Review of an antibody Fv designed against a Moraxellaceae acyl dehydratase

Target acyl dehydratase, possibly one domain of the protein: MSQTLDIKNLSIGMKADASHLITDTDVRAFAEVSKDYNPIHLDDDYAKSTSFGRRIAHGAMVASYFSSLFATKLPGPGCIYVAQETKFKKPVFIEDTVLVEIEVVDINIERKRVFFATRCLVNDVEVLSGKAEIYIP

Starting Fv: VH: QVQLVQSGAEVKKPGASVKVSCKAFGYNIADYGMHWVRQAPGQGLEWVGWIIDEDGRTNYAQKFQGRVTMTRDTSISTAYMELSRLRSDDTAVYYCARFKQSPDLQDIWGQGTMVTVSS VL: DIQMTQSPSSVSASVGDRVTIACRASESIGGALNWYQQRPGKAPQLLIYAASRLDSGVPSRFSGSGSGTDFTLTINSLQPEDFATYYCQQSYTSPYTFGGGTKLEIK

Co-folded model of the target and the binder:
């Protein structure tokens, strides 16, 4: 198990990113876990009749990918999610690839807090923006 | 219809800089990211970095950090990669590319720009 | 950085043969793996994205499989135009590293 980076070794501007293909399988699994069975996510015929025209991923599923980056890349295992703010800007469709980014924008060493800008992009167009506060024990 | 056209070959001495241009036709470069990839003679492909989104945010592979600068001028639909403090092992073909990230987006590469660094 | 290891580095084959090329990532990349074909003197061309999705216009004799760390490109019934160098690339996390390449040559 890798260790969380020491907060003294973090710098403003440090980044991590990951890409995720949005699959039918993942959306159906998230529906089961979240209990969000809205047909806009699960039923092609229903989605075709909407203004979206195709099935879309749950916004919360897309946002959940930030958790993976914090825990596995920056700052790493053992960090604690304190707060998150998320704005959903554009729909994410089945078979889109989502680029998930986090960037350190502020550090408070005394309080052991790291502050991140958080973004998701599809085709380099921002579909989700926000910020997060992470505690490093 | 969509294509990327790069500037011509360059010959440079060690310690100099090179700026490669990449002009986009058929789409707005502010709407899509631009990646840069190089290939030394007889060698494999190596990712250099990207410039993405409306703000032109950049990300560089660690080995180029501090020596590479990627910019763009959306008014002339052109992206640039500048590599400074050139060494002989920077001799390569440099490609610009727009990578596919959805089923409807085309993966597009420029024709490549040969940069030769020799004393 | 994620290291991508391709094998074999070269392969000789005849028109009509079936060829399989392996690509291994040093850590899990999920399905974020692309396959490129490069002919001499040309830019790379995308064949397969997301491990198994065929890019538009790519012949159905090409297929990709795998997830996590182990991936395979298969070419069924080789054609003369398929003799080229093939690269895998992970697009999970930057830097988007490439495998060392596999040169496919006429036997």
């Amino acid at each position: 198990m890798s260790q969380t980076l020491d907060i003294k070794n973090l710098s403003i501007g440090m980044k991590a990113d990951a890409s995720h293909l949005i699959t039918d399988t993942d959306v159906r699994a998230f529906a089961e876990v979240s209990k969000d069975y809205n047909p806009i996510h699960l039923d092609d015929d229903y989605a075709k009749s909407t203004s979206f025209g195709r099935r879309i991923a749950h916004g919360a599923m897309v946002a959940s990918y930030f958790s993976s980056l914090f825990a596995t890349k920056l700052p790493g295992p053992g960090c604690i999610y304190v707060a998150q703010e998320t704005k959903f800007k554009k729909p994410v469709f089945i078979e889109d690839t989502v680029l998930v980014e986090i960037e350190v924008v502020d550090i408070n060493i005394e309080r052991k807090r790291v502050f991140f800008a958080t973004r998701c992009l599809v085709n380099d167009v921002e579909v989700l923006s926000g910020k997060a506060e992470i505690y490093i024990p | 219809q969509v294509q990327l056209v790069q500037s011509g070959a360059e010959v440079k001495k060690p310690g100099a800089s090179v700026k490669v241009s990449c002009k986009a036709f058929g789409y707005n470069i502010a709407d899509y990211g631009m990646h840069w990839v190089r290939q030394a003679p007889g060698q494999g492909l190596e990712w250099v970095g990207w410039i993405i989104d409306e703000d032109g945010r950049t990300n560089y592979a660690q080995k180029f950090q501090g020596r590479v600068t990627m910019t763009r001028d959306t008014s002339i639909s052109t992206a640039y990669m500048e590599l400074s403090r050139l060494r002989s092992d920077d001799t390569a073909v440099y490609y610009c590319a727009r990578f596919k990230q959805s089923p409807d987006l085309q993966d597009i590469w420029g024709q490549g720009t040969m940069v030769t660094v020799s004393s | 950085d994620i290291q991508m290891t391709q094998s074999p580095s070269s392969v000789s084959a005849s028109v009509g043969d079936r060829v399989t090329i392996a690509c291994r990532a040093s850590e899990s990349i999920g399905g974020a793996l692309n396959w490129y074909q490069q002919r001499p003197g040309k830019a790379p061309q995308l064949l397969i994205y997301a491990a198994s999705r065929l890019d538009s216009g790519v012949p159905s004799r090409f297929s990709g499989s795998g997830s996590g760390t182990d991936f395979t490109l298969t070419i069924n019934s080789l054609q003369p135009e398929d003799f080229a160098t093939y690269y895998c690339q992970q697009s999970y996390t930057s830097p988007y590293t490439f495998g060392g390449g596999t040169k496919l040559e006429i036997k």

The site consists mainly of target strands and the loop carrying Asn123 and Asp124. CDR-H3 pairs its backbone with target Thr97 and gathers around Asn123, while CDR-L3 runs along target Asp17 to His20. Target Glu95 and Glu101 each meet an antibody arginine.

Antibody residues carry H: or L: for the heavy or light chain and are numbered sequentially along each; target residues have no prefix. All structures and outcomes here are computed, so experiments could show different effects on binding. Each round is compared with the parent, the best design so far.

In round 1, H:I52R/H:D55E comes out ahead in the prediction and becomes the parent. In CDR-H2, H:Arg52 keeps the isoleucine's contact with Asp124 and adds a salt bridge to Glu101, despite the positive Arg119 nearby. H:Arg57 gives up its own bridge to Glu101, and H:Thr58 loses a hydrogen bond to Lys15, while the light chain gains contacts with Leu21 and Asp17. Neither acid at H:55 engages the target steadily, so the arginine is the likelier contributor, though it is not tested alone.

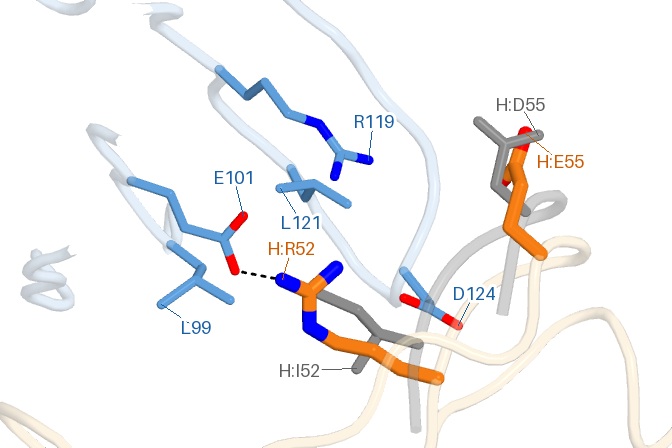
H:I52R/H:D55E near Glu101, Arg119 and Asp124, with old side chains gray, new ones orange and target residues blue. Each close-up shows one of several predicted models, with close polar atoms joined by dashes; a bond that most other predictions lack is treated as absent in the text.

Round 2, H:K100S/H:Q101N, comes out ahead, and both CDR-H3 changes are carried forward. H:Ser100 grazes Asn123, where the lysine has no lasting contact. H:Asn101 preserves the backbone pairing with Thr97 and now rests against that residue as well as Asn123. H:Asp104 also gains a salt bridge to Arg54. The shorter side chains may together let the loop settle closer.

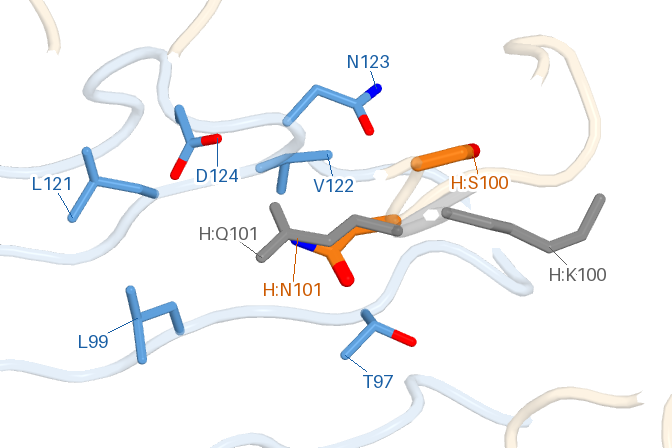
H:K100S/H:Q101N with target Thr97, Asn123 and Asp124.

Round 3 tries L:A50W/L:R53S in CDR-L2, and the prediction puts it behind the parent. L:Ala50 only brushes Leu21, whereas tryptophan lies against His20, Leu21 and Thr97 and hydrogen-bonds to Thr97. Serine at L:53, however, drops the salt bridge to Glu95. The added surface may not repay the lost charge pair, or the bulky ring may carry its own cost.

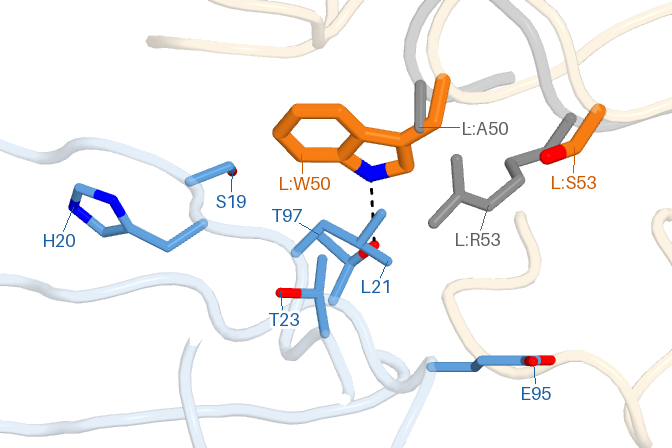
L:A50W/L:R53S with target His20, Leu21, Glu95 and Thr97.

With H:F99Y/L:R53G, round 4 comes out far behind. In the parent, H:Phe99 of CDR-H3 lightly touches Asn123 and L:Arg53 pairs with Glu95. The variant cannot be placed reliably on the target, so its contacts are unknown. Glycine cannot supply the charge pair, but the added tyrosine hydroxyl may also be at fault.

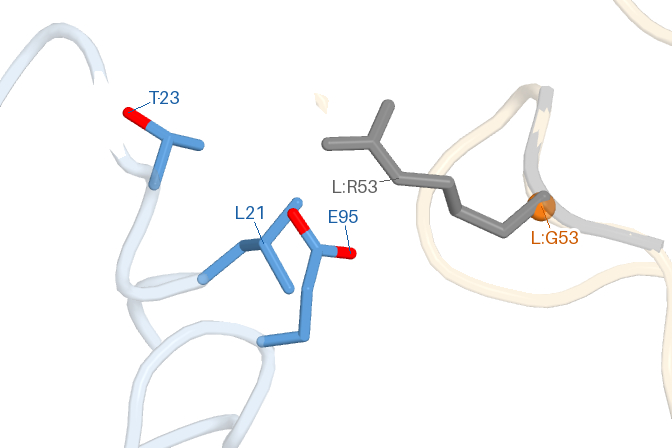
L:R53G laid onto the parent's pose, near target Leu21, Thr23 and Glu95.

Round 5, H:F99Y/H:L105N, lands far behind in the prediction. H:Tyr99 skims Ser19 instead of Asn123, and replacing H:Leu105 with asparagine removes its packing against Asn123. H:Ser102 loses its hydrogen bond to the same residue. A new salt bridge from H:Asp53 to Arg119, among other gains, apparently cannot offset this loosening of CDR-H3 around Asn123.

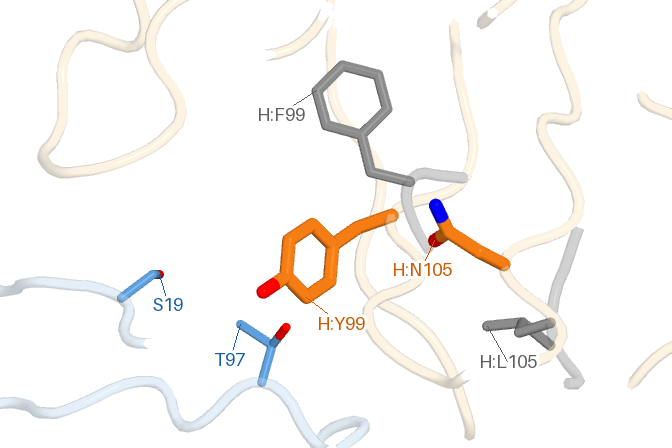
H:F99Y/H:L105N near target Ser19 and Thr97, with the parent laid onto the new pose.

H:G33L/L:Y92L, in round 6, comes out far behind. The parent's H:Gly33 in CDR-H1 just reaches Asp124, and L:Tyr92 in CDR-L3 leans on Ala18 while pairing its backbone with Ser19. No dependable pose emerges for the variant. Crowding at H:33 and loss of the aromatic ring are both plausible causes.

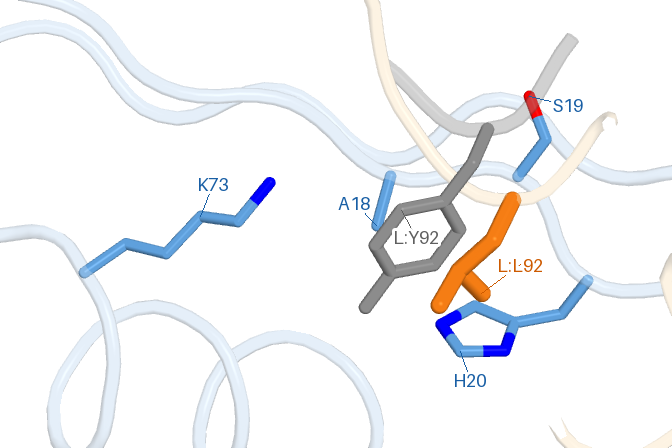
L:Y92L with target Ala18, Ser19, His20 and Lys73.

Round 7 brings H:R52S/H:S102P, which falls far behind the parent. Serine is too short and lacks the charge to reproduce H:Arg52's bridge to Glu101 and its contacts with Leu121 and Asp124. Proline removes the hydroxyl that H:Ser102 offers Asn123 and restricts the backbone. These are chemical inferences, since the variant's placement is uncertain.

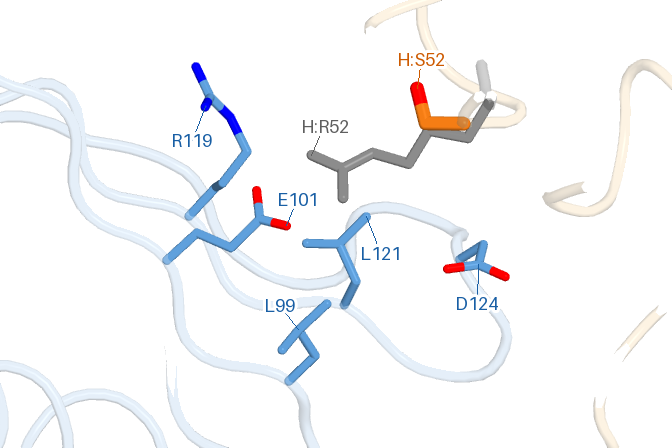
H:R52S laid onto the parent's pose, near target Glu101, Leu121 and Asp124.

In round 8, the prediction leaves H:S102R/H:L105V far behind. H:Arg102 touches Asn123 without the serine's hydrogen bond, and the shorter H:Val105 no longer holds the leucine's contact there. H:Asn101 also stops packing against Asn123, and the H:Asp104 bridge to Arg54 disappears. Although L:Glu27 gains a bridge to Lys73, the result again suggests that the fit around Asn123 matters more.

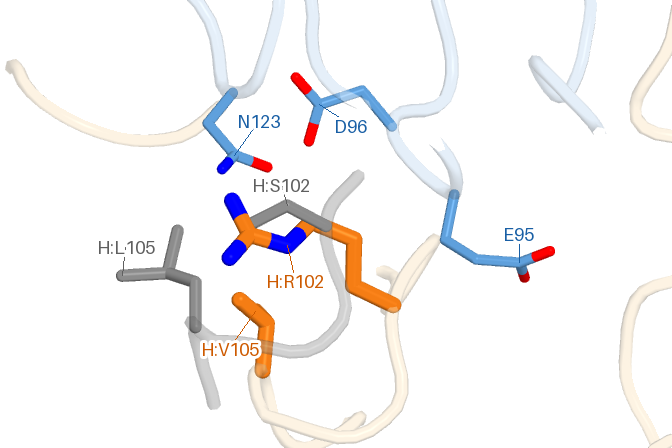
H:S102R/H:L105V with target Glu95, Asp96 and Asn123.

Round 9, H:A30T/L:P95T, comes out ahead and becomes the parent. Neither position, in CDR-H1 and CDR-L3 respectively, has a stable target contact before or after, so direct contacts do not explain the gain. Elsewhere, H:Tyr32 meets Val125, H:His35 hydrogen-bonds to Asp124 and H:Ser102 to Asp96, while L:Thr93 loses its bonds to Asp17 and Lys73. A shift in loop shape may be responsible.

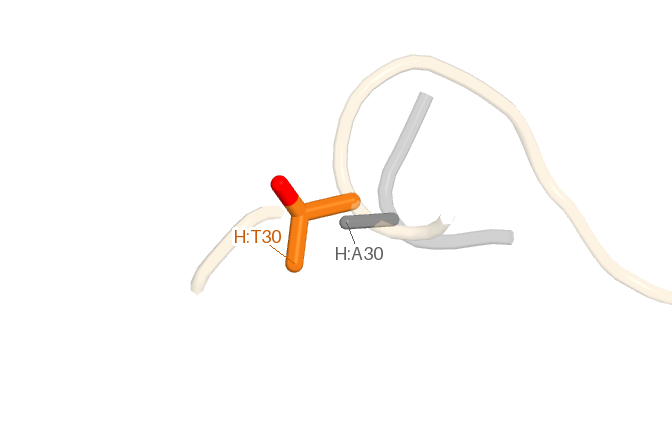
H:A30T, with no target residue close enough to be drawn.

For round 10, H:S100K/L:Y92D comes out behind in the prediction. Lysine at H:100 grazes Asn123 much as serine does. L:Asp92 keeps the backbone pairing with Ser19 and adds a side-chain hydrogen bond to it, but gives up the tyrosine's packing against Ala18 and Ser19. The H:Ser102 bond to Asp96 also goes. The ring's contact may be worth more than an extra polar bond.

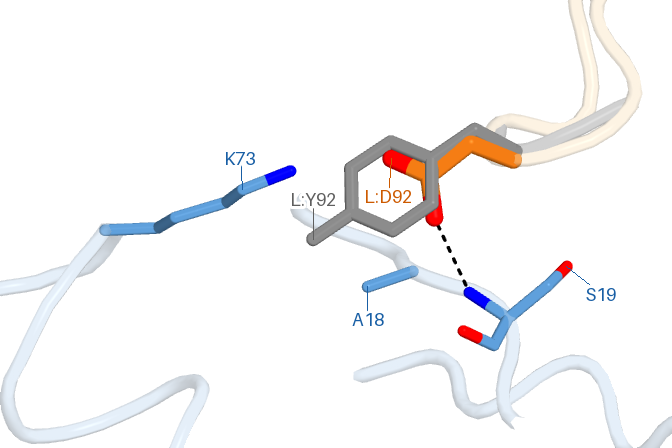
L:Y92D with target Ala18, Ser19 and Lys73.

Round 11 tests H:D31G/L:Y92E, which ends up behind the parent. H:31 in CDR-H1 stays at the fringe of the interface, near Val125. L:Glu92 retains the Ala18 contact and backbone bonds and forms a salt bridge with Lys73, but no longer packs against Ser19. That bridge may be a poor exchange for the ring, or glycine may loosen CDR-H1.

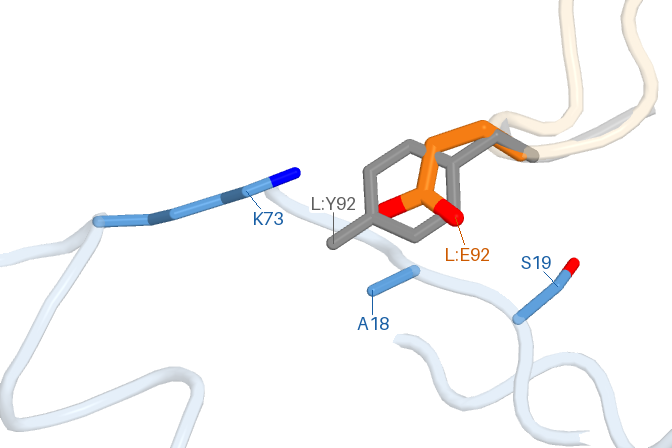
L:Y92E with target Ala18, Ser19 and Lys73.

H:D31G/L:S94T comes out behind in round 12. L:Thr94 keeps the serine's hydrogen bonds to Asp17 and adds packing against Asp17 and Leu99, while H:Gly31 brushes Val125 as the aspartate does. The contacts do not explain the setback. H:D31G is shared with round 11, which makes it a suspect without isolating it.

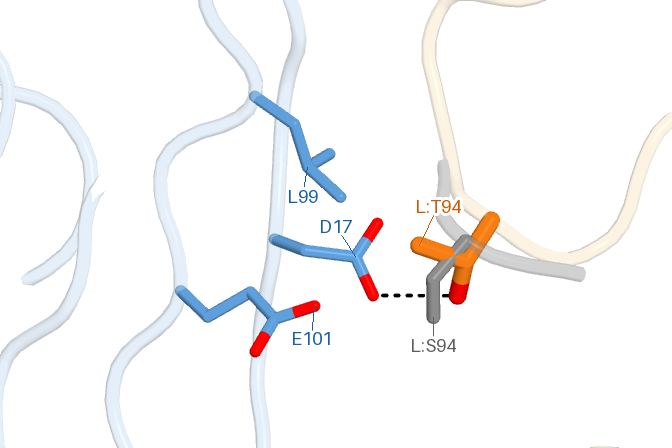
L:S94T with target Asp17, Leu99 and Glu101.

In round 13, H:G33A/H:P103R falls behind in the prediction. H:Ala33 turns a glancing contact into a backbone hydrogen bond with Asp124. In CDR-H3, H:Arg103 abandons the proline's contact with Glu95 and lies against Arg54, where like charges probably repel. The contacts with Val125, Asp124 and Asp96 gained in round 9 are also lost.

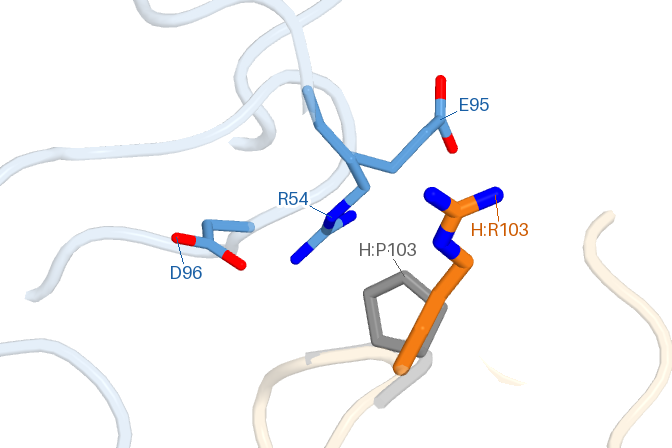
H:P103R with target Arg54, Glu95 and Asp96.

Round 14, H:G33D/L:Y92W, comes out far behind, and the parent stays. The variant has no trustworthy pose to inspect. Judging from the parent, aspartate at H:33 would bring bulk and negative charge next to Asp124, and tryptophan might not fit where tyrosine covers Ala18 and Ser19.

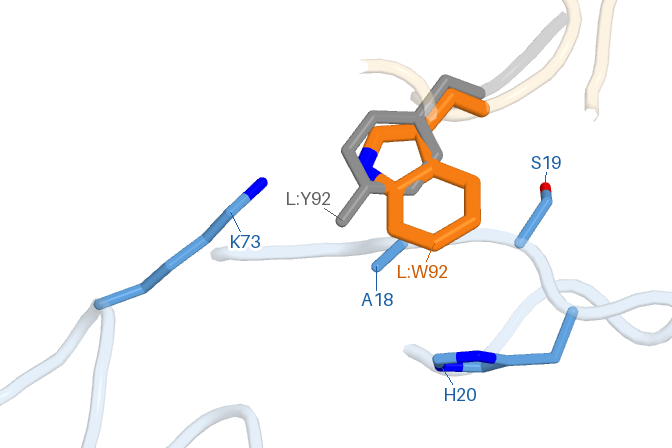
L:Y92W laid onto the parent's pose, near target Ala18, Ser19, His20 and Lys73.

The best design is the one from round 9, carrying H:A30T/H:I52R/H:D55E/H:K100S/H:Q101N/L:P95T. It comes out far ahead of the start in the prediction, with a confidently modelled interface.

Final Fv: VH: QVQLVQSGAEVKKPGASVKVSCKAFGYNITDYGMHWVRQAPGQGLEWVGWIRDEEGRTNYAQKFQGRVTMTRDTSISTAYMELSRLRSDDTAVYYCARFSNSPDLQDIWGQGTMVTVSS VL: DIQMTQSPSSVSASVGDRVTIACRASESIGGALNWYQQRPGKAPQLLIYAASRLDSGVPSRFSGSGSGTDFTLTINSLQPEDFATYYCQQSYTSTYTFGGGTKLEIK

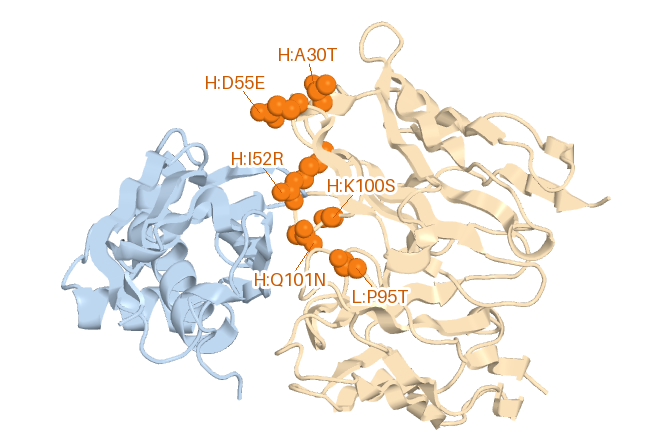
The whole final complex, with the target pale blue, the binder pale orange and side chains that differ from the start as orange spheres.

The predictions favor a CDR-H3 fitted closely around target Asn123, with compact polar side chains at H:Asn101 and H:Ser102 and the hydrophobic reach of H:Leu105. H:Tyr32 and H:His35 hold the same stretch, from Asn123 to Val125. The favored charge pairs are H:Arg52 with Glu101, L:Arg53 with Glu95 and H:Asp104 with Arg54. Along the strands, H:Asn101 pairs its backbone with Thr97 and L:Tyr92 with Ser19, while the L:Ser94 hydroxyl meets Asp17.

Because changes come in pairs, the cautions are inferences. The predictions favor keeping glycine at H:33, aspartate at H:31, phenylalanine at H:99 and tyrosine at L:92, since every variant replacing one falls behind. They also argue against positive charge at H:103 beside Arg54, and against trading the Asn123 contacts or the Glu95 salt bridge for new contacts elsewhere.